# Side-chain substitutions in a nanobody against a SWIM-type domain protein

The starting design was a nanobody (VHH) modeled against a SWIM-type domain-containing protein from Desulfobacterales, with all three CDR loops touching the target. Every structure and binding effect described here was computed rather than measured, so read each as a prediction.

Target sequence: MTLSDNPFKELTWVDLMLWTNKRTVAAGKTFFQTKKVRQLAMTRTGGILAWVDAEEPFATRVEYNEGDLIAECTCQPLGNACIHAIAVIIEYIAHLKKQLDVPVAPPNDERFYLL

Starting nanobody: QVQLVETGGGLVQAGGSLRLSCAASGSTSSIRAMGWFRQAPGKEREFVATINRSGDFTYYADSVKGRFTISRDNGKNMVYLQMHSLKPEDTAIYYCAASVGVFVVRSSEFTYWGQGTQVTVSS

Backbone model:
């Protein structure tokens, strides 16, 4: 039994709550539901990248590496993930369920420089 | 690295109770979740329960839901499995496990394992 080519497809709410906590997942879900995630893109390594609109736009990147998610965000989170990373994960899973294409970010995307 | 040591196993009559304990030591800051798996003779290791780092979320296999409770004491780096209404089919070696990854119900995603403690439930 193997993970699909896209490990984000295999993530469940239980996985996210165990990876972080209920409060962070709930807050990230709210950002997704209020449409705060913009310009979702893939990275060349199979990760995801987006802007998340809060008090200011935050650049957020999530990569999958050998069984774990590695999240980076310009909000400078103290833990392993912020609410913005959760929102971006949920947004991407929603795109996958709707079979929507997600473009690949070019190498000079400004979000790479901000992170 | 992380070391996990289980205690609390033993022999008990059907309908009885046991409490398993798991002590974690070493570099525990990287752990995302801790849990219990079990393996009966001739069967594959199966998921029992997990609890996240903060302790605010728990998840159980259907076969033990309502009978088993996982909890933790972060001050002592301890995780517990309280087992009630035990059945002969609960007989197994119980392993404490810790995950540093995101997929926390698959045994392949757990990095650290204890040596196991035997639970035997007689009819």
């Amino acid at each position: 039994m193997t993970l699909s080519d896209n490990p984000f497809k295999e993530l469940t709410w239980v996985d996210l709550m165990l990876w972080t906590n209920k409060r962070t997942v709930a807050a990230g879900k709210t950002f997704f539901q209020t449409k705060k995630v913009r310009q979702l893109a893939m990275t060349r390594t199979g990760g995801i990248l987006a802007w998340v609109d809060a008090e200011e736009p935050f650049a957020t990147r999530v990569e999958y590496n050998e069984g774990d998610l590695i999240a980076e965000c310009t909000c400078q989170p103290l833990g392993n993930a912020c609410i913005h990373a959760i929102a971006v994960i949920i947004e991407y899973i929603a795109h996958l369920k709707k079979q929507l294409d997600v473009p690949v970010a070019p190498p000079n995307d400004e979000r790479f420089y901000l992170l | 690295q992380v070391q996990l040591v289980e205690t609390g196993g033993g022999l008990v009559q059907a309908g009885g109770s046991l409490r398993l304990s798991c002590a974690a030591s070493g570099s525990t800051s990287s752990i995302r979740a801790m849990g219990w798996f079990r393996q009966a003779p001739g069967k594959e290791r199966e998921f029992v329960a997990t609890i996240n780092r903060s302790g605010d979320f728990t998840y159980y296999a259907d076969s033990v839901k309502g009978r088993f409770t996982i909890s933790r004491d972060n001050g002592k780096n301890m995780v517990y499995l309280q087992m009630h209404s035990l059945k002969p089919e609960d007989t197994a070696i119980y392993y404490c496990a810790a995950s540093v990854g995101v997929f926390v119900v698959r045994s392949s995603e757990f990095t650290y394992w204890g040596q196991g403690t035997q639970v035997t439930v007689s009819s």

Numbering runs sequentially along each chain, with no antibody scheme. In CDR1, R32 lay against target W19 and N80 and formed a salt bridge with target D68. CDR2 residues T50, N52, D56, F57 and Y59 covered the target's largely helical stretch from V14 to K22. In CDR3, V102 and F103 met a patch including target L11, W19, Y64 and L69, while V104 touched target L18 and R106 paired with target E10.

Each candidate was built on, and compared with, the best design so far, called the template. All substitutions were in the binder.

## D56P and V102A

The predicted effect of D56P with V102A was a severe impairment of binding. D56 had hydrogen-bonded with target K22, and V102 had nestled among target L11, W19, D68 and L69. Proline lacks a backbone NH and alanine offers less nonpolar surface, so either could have been responsible. The candidate could not be placed reliably on the target and was dropped.

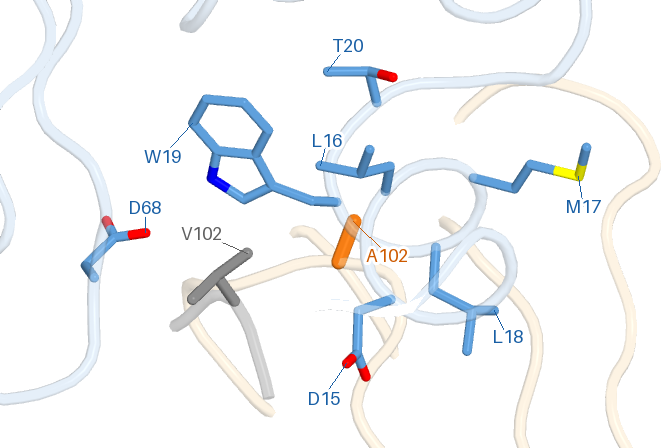
V102A laid onto the template's pose near target L18, W19 and D68, with the old side chain gray, the new one orange and target residues blue. In every panel, a dashed line is a polar contact in that particular model; a bond that most other predictions lack is treated as absent in the text.

## D56A and V102F

Under D56A and V102F, modeled affinity moved sharply downward. No dependable pose emerged. Alanine removed the carboxylate beside target K22, and phenylalanine may have been too large for valine's place between target L11 and W19.

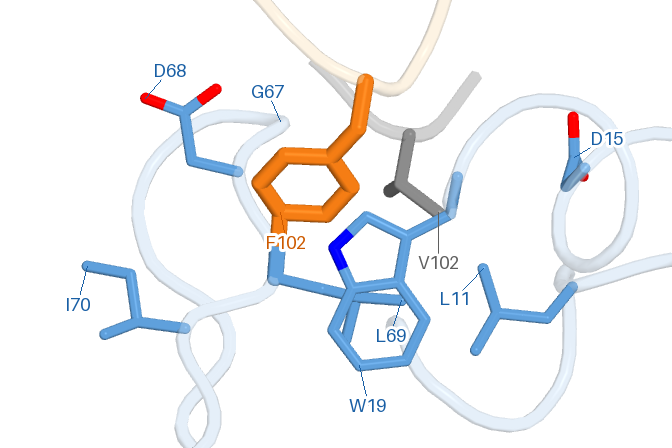
V102F among target L11, W19, G67, D68 and L69.

## G101I and R106M

G101I and R106M together weakened predicted affinity. Methionine could not keep the salt bridge from R106 to target E10, and isoleucine added bulk where G101 had skimmed target W19, G67 and D68. Both were plausible costs, though the new pose was too uncertain to interpret.

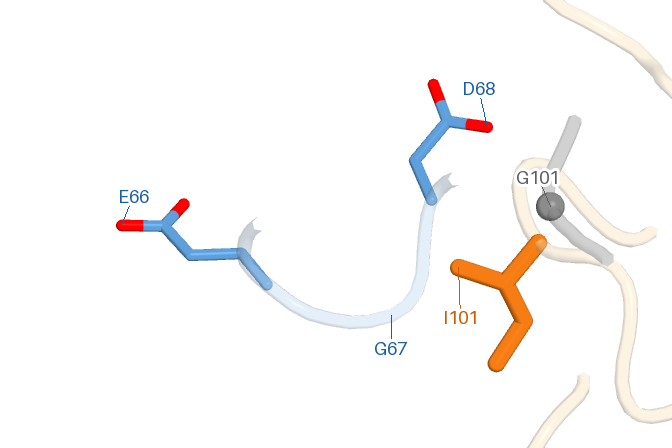
G101I beside target E66, G67 and D68.

## R32S and V102R

R32S with V102R appeared detrimental to computed binding. Serine gave up the charge that had paired R32 with target D68. The new arginine at 102, although near that same aspartate in the template's pose, would have faced largely nonpolar surroundings. The model settled on no clear arrangement.

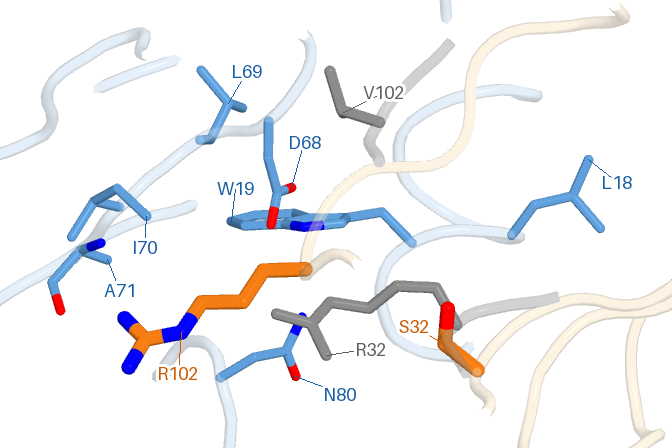
V102R and R32S laid onto the template's pose near target W19, D68, L69 and N80.

## Y59F and V102L

For Y59F and V102L, the prediction was a major impairment of binding. Y59 had rested on target V14, and V102 had combined side-chain packing with a backbone hydrogen bond to target G67. Even these conservative changes left no trustworthy pose, suggesting that the tyrosine hydroxyl or valine's compact shape mattered. The starting design remained the template.

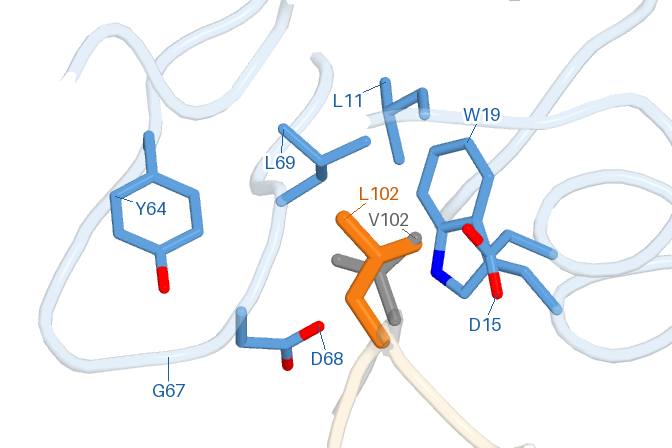
V102L surrounded by target L11, W19, Y64 and L69.

## V105I

Under V105I, predicted affinity moved upward. V105 had made no consistent contact, whereas isoleucine, one carbon larger, just reached target V14 and L18. It probably extended the nonpolar contact along the helix. This candidate became the template.

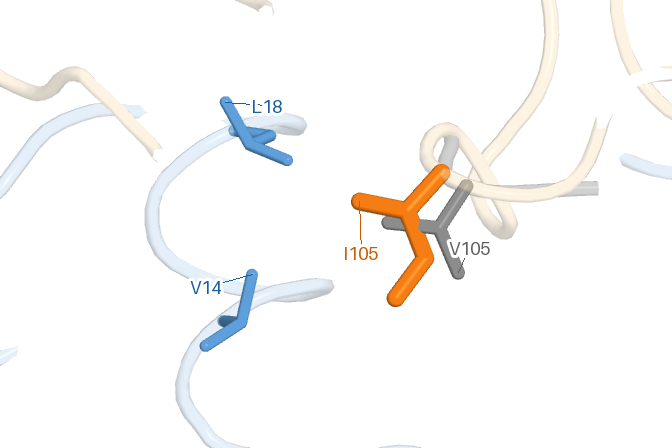
V105I next to target V14 and L18.

## R32K and S54A

R32K with S54A improved computed affinity. Lysine preserved the salt bridge to target D68 and the packing against target W19 and N80, while alanine grazed target T20 and N21 as serine had. These unchanged contacts did not explain the gain. Both substitutions were carried forward.

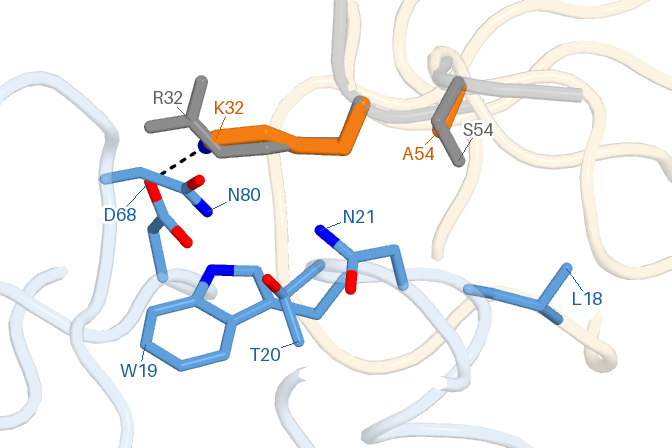
R32K and S54A with target W19, T20, N21, D68 and N80.

## F103L and V104A

F103L with V104A appeared highly detrimental to modeled binding. The F103 ring had spanned target P7, E10, L11 and Y64, but leucine lay against target D15 instead. A104 only brushed target L18, where valine had packed.

Elsewhere, binder K32 lost its packing against target W19 and N80, and binder D56 against target N21. New contacts from I105 to target L18 and from R106 to target D15 evidently did not compensate. The smaller side chains may have let the whole interface shift.

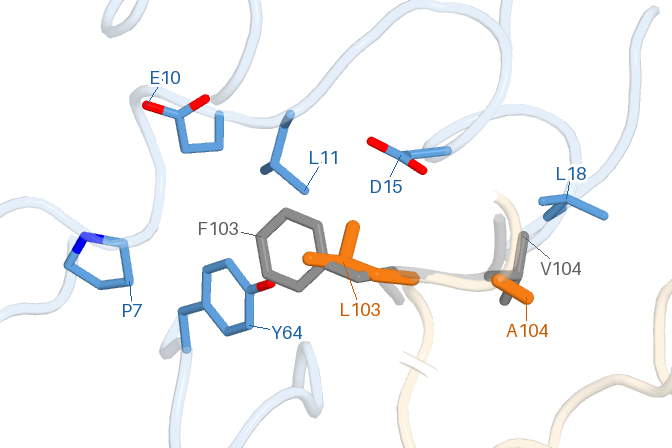
F103L and V104A with target P7, E10, L11, D15, L18 and Y64.

## N52K

The expected result of N52K was a large loss of affinity. N52 had hydrogen-bonded to the backbone of target M17 and T20 while touching target L18. A long, charged lysine probably could not reproduce that close polar fit, and the candidate found no convincing pose.

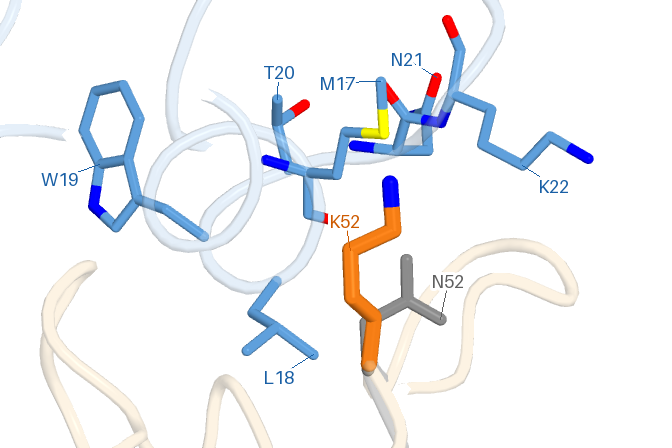
N52K laid onto the template's pose along target M17 through K22.

## K32R and I105V

Under the reversions K32R and I105V, computed affinity fell steeply. Arginine made the same contacts as lysine with target W19, D68 and N80. In the template, I105 had lightly touched target V14 and D15, and valine reached only V14. So small a difference hardly explained the drop, although its direction agreed with the earlier result for V105I.

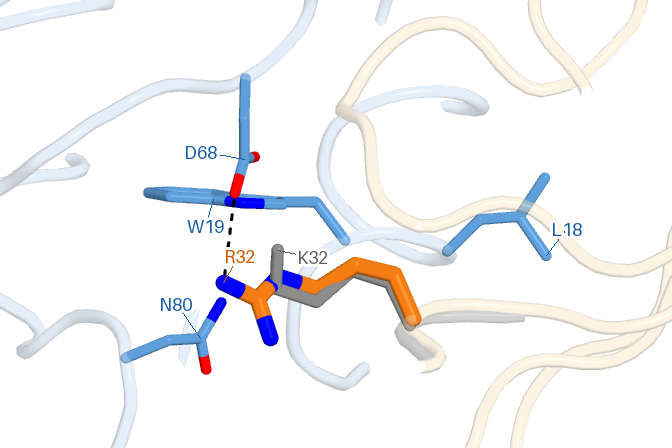
K32R near target L18, W19, D68 and N80.

## G101E

G101E greatly weakened predicted affinity. Glycine had sat close to target G67 and D68, with target E66 nearby. No reliable pose was available, but glutamate plausibly brought both crowding and charge repulsion to this acidic stretch. Crowding would also fit the earlier candidate containing G101I.

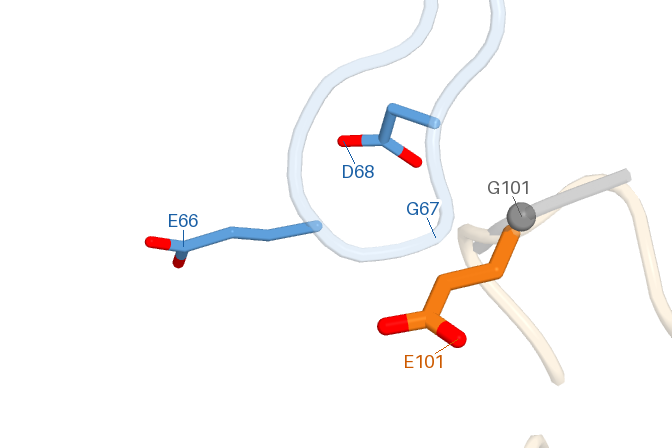
G101E alongside target E66, G67 and D68.

## Y59E and I105V

Y59E with I105V appeared very damaging to modeled binding. Glutamate still lay against target V14, V105 made no lasting contact, and binder V102 gained packing against target D68. The cost may have come from placing a charge against a nonpolar side chain, from losing isoleucine's reach, or from both.

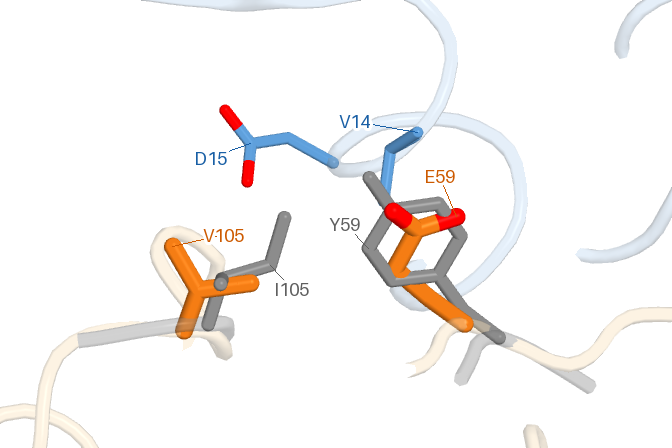
I105V and Y59E near target V14 and D15.

## I31V and S99G

For I31V and S99G, the prediction was improved binding. Neither position touched the target consistently, before or after. However, binder F103 gained contact with target M1, and R106 added a hydrogen bond to the backbone of target E10 and a salt bridge with target D15. An indirect adjustment of loop shape may have been responsible. The pair entered the template.

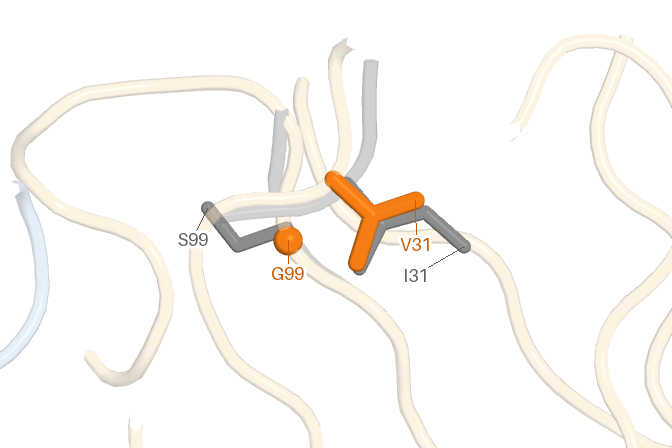
I31V and S99G, with no target residue close enough to be drawn.

## F57G

Under F57G, expected affinity dropped far below the template's. The ring had covered target V14, M17, L18 and K22, whereas glycine scarcely reached L18. Binder K32 and A33 also lost packing, and D56 lost its hydrogen bond to the backbone of target K22, although I105 gained packing against target V14. The ring probably helped seat the surrounding loops.

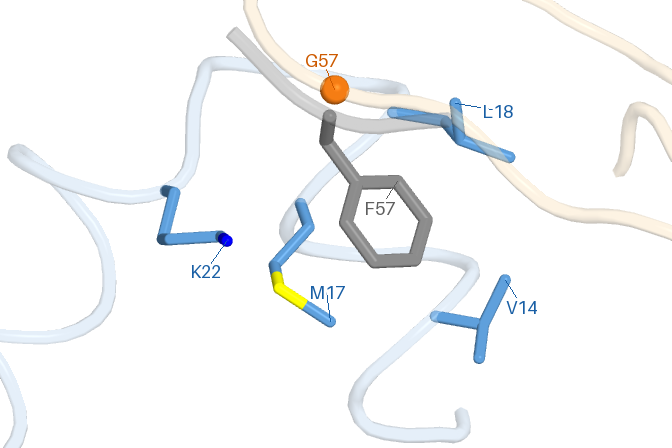
F57G opposite target V14, M17, L18 and K22.

## T50Y and V104L

T50Y with V104L improved predicted affinity. Tyrosine rested on target L18 as threonine had, while L104 traded valine's packing against L18 for a glancing contact with target D15. The larger ring may have covered L18 better, but neither substitution was tested alone. Both joined the template.

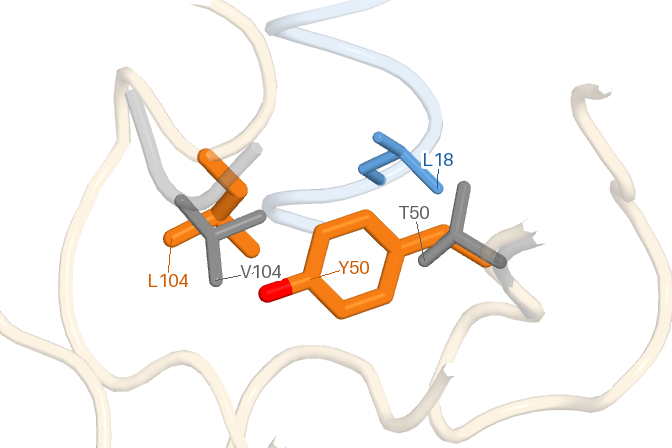
T50Y and V104L around target L18.

## Y50T and V100T

Y50T with V100T appeared inconsequential for computed binding. Binder position 50 still met target L18, and position 100 still grazed target D68. Binder F110 lost its packing against target E66 and G67, while F103 gained contact with target D15. The template was retained.

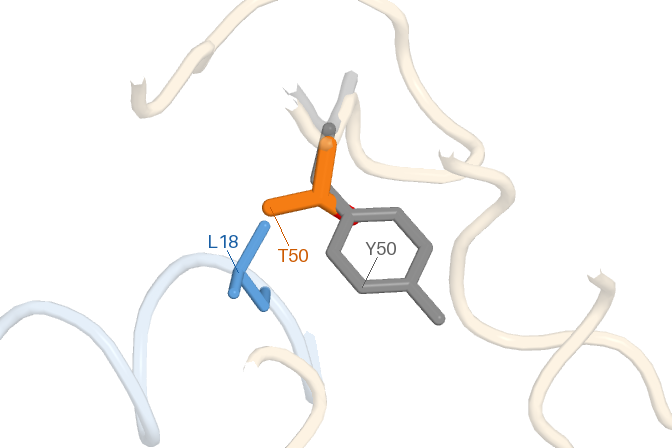
Y50T beside target L18.

## V100T

V100T alone was predicted to impair binding severely. Threonine, similar in shape to valine but more polar, kept the faint contact with target D68, and binder F110 again lost target E66 and G67. The previous candidate had shared that loss without penalty, so it could not by itself explain this result. The effect of T100 seemed to depend on the residue at binder position 50.

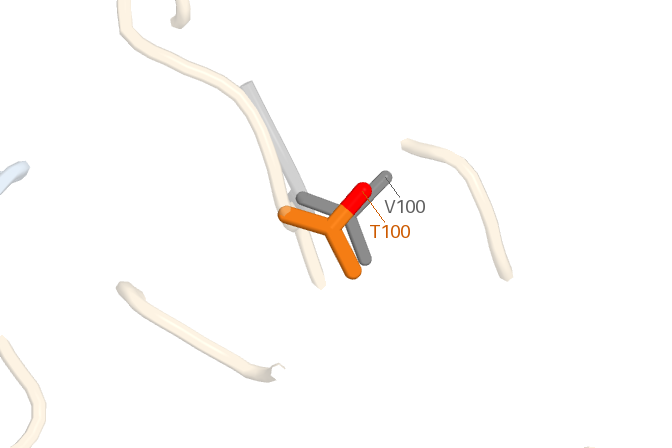
V100T, with no target residue near enough to be shown.

## N52F

Under N52F, modeled affinity moved far downward. A phenyl ring could not replace asparagine's hydrogen bond to the backbone of target M17, and no credible pose emerged. As with lysine, a larger side chain seemed unsuited to this close approach to the helix.

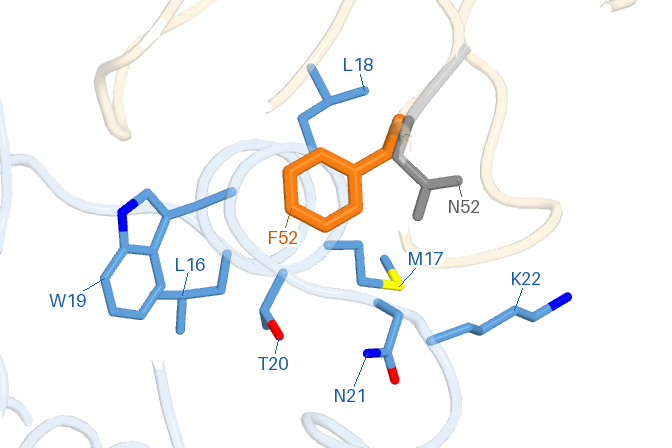
N52F laid onto the template's pose along target L16 through K22.

## The resulting design

The best design carried I31V, R32K, T50Y, S54A, S99G, V104L and V105I. It was predicted to bind far better than the starting nanobody, and its interface was modeled with confidence.

Final sequence: QVQLVETGGGLVQAGGSLRLSCAASGSTSSVKAMGWFRQAPGKEREFVAYINRAGDFTYYADSVKGRFTISRDNGKNMVYLQMHSLKPEDTAIYYCAAGVGVFLIRSSEFTYWGQGTQVTVSS

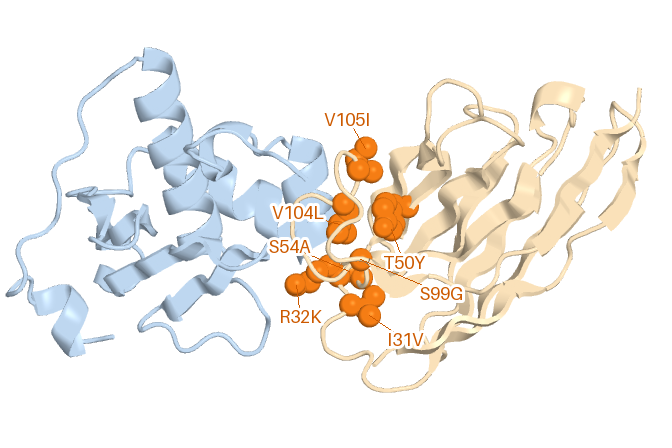
The whole final complex, with the target pale blue, the binder pale orange and side chains that differ from the start as orange spheres.

## What this target wants from a binder

Along the target helix bearing V14, M17 and L18, the predictions favor broad nonpolar cover, supplied by binder A33, Y50, F57, Y59 and I105. Single substitutions support the ring at 57 and isoleucine over valine at 105. Short polar side chains complete this surface, with binder N52 hydrogen-bonding to the backbone of target M17, and binder D56 to that of target K22 and R23.

Around target L11, W19 and Y64, the models favor a compact valine at binder position 102 and an aromatic ring at 103, although both were only changed alongside other positions. The target's acidic residues suit positive partners: binder K32 for D68, and binder R106 for E10 and D15. Near target E66 through D68, the preferred binder keeps V100, a small G101 and the ring of F110. Away from direct contact, binder V31 and G99 are favored as a pair.

The predictions argue against bulky replacements for binder N52 or G101, removing the ring at 57, and shrinking 103 and 104 together. Even conservative changes at 100 and 102 call for caution, and a substitution tolerated in one combination may be costly in another.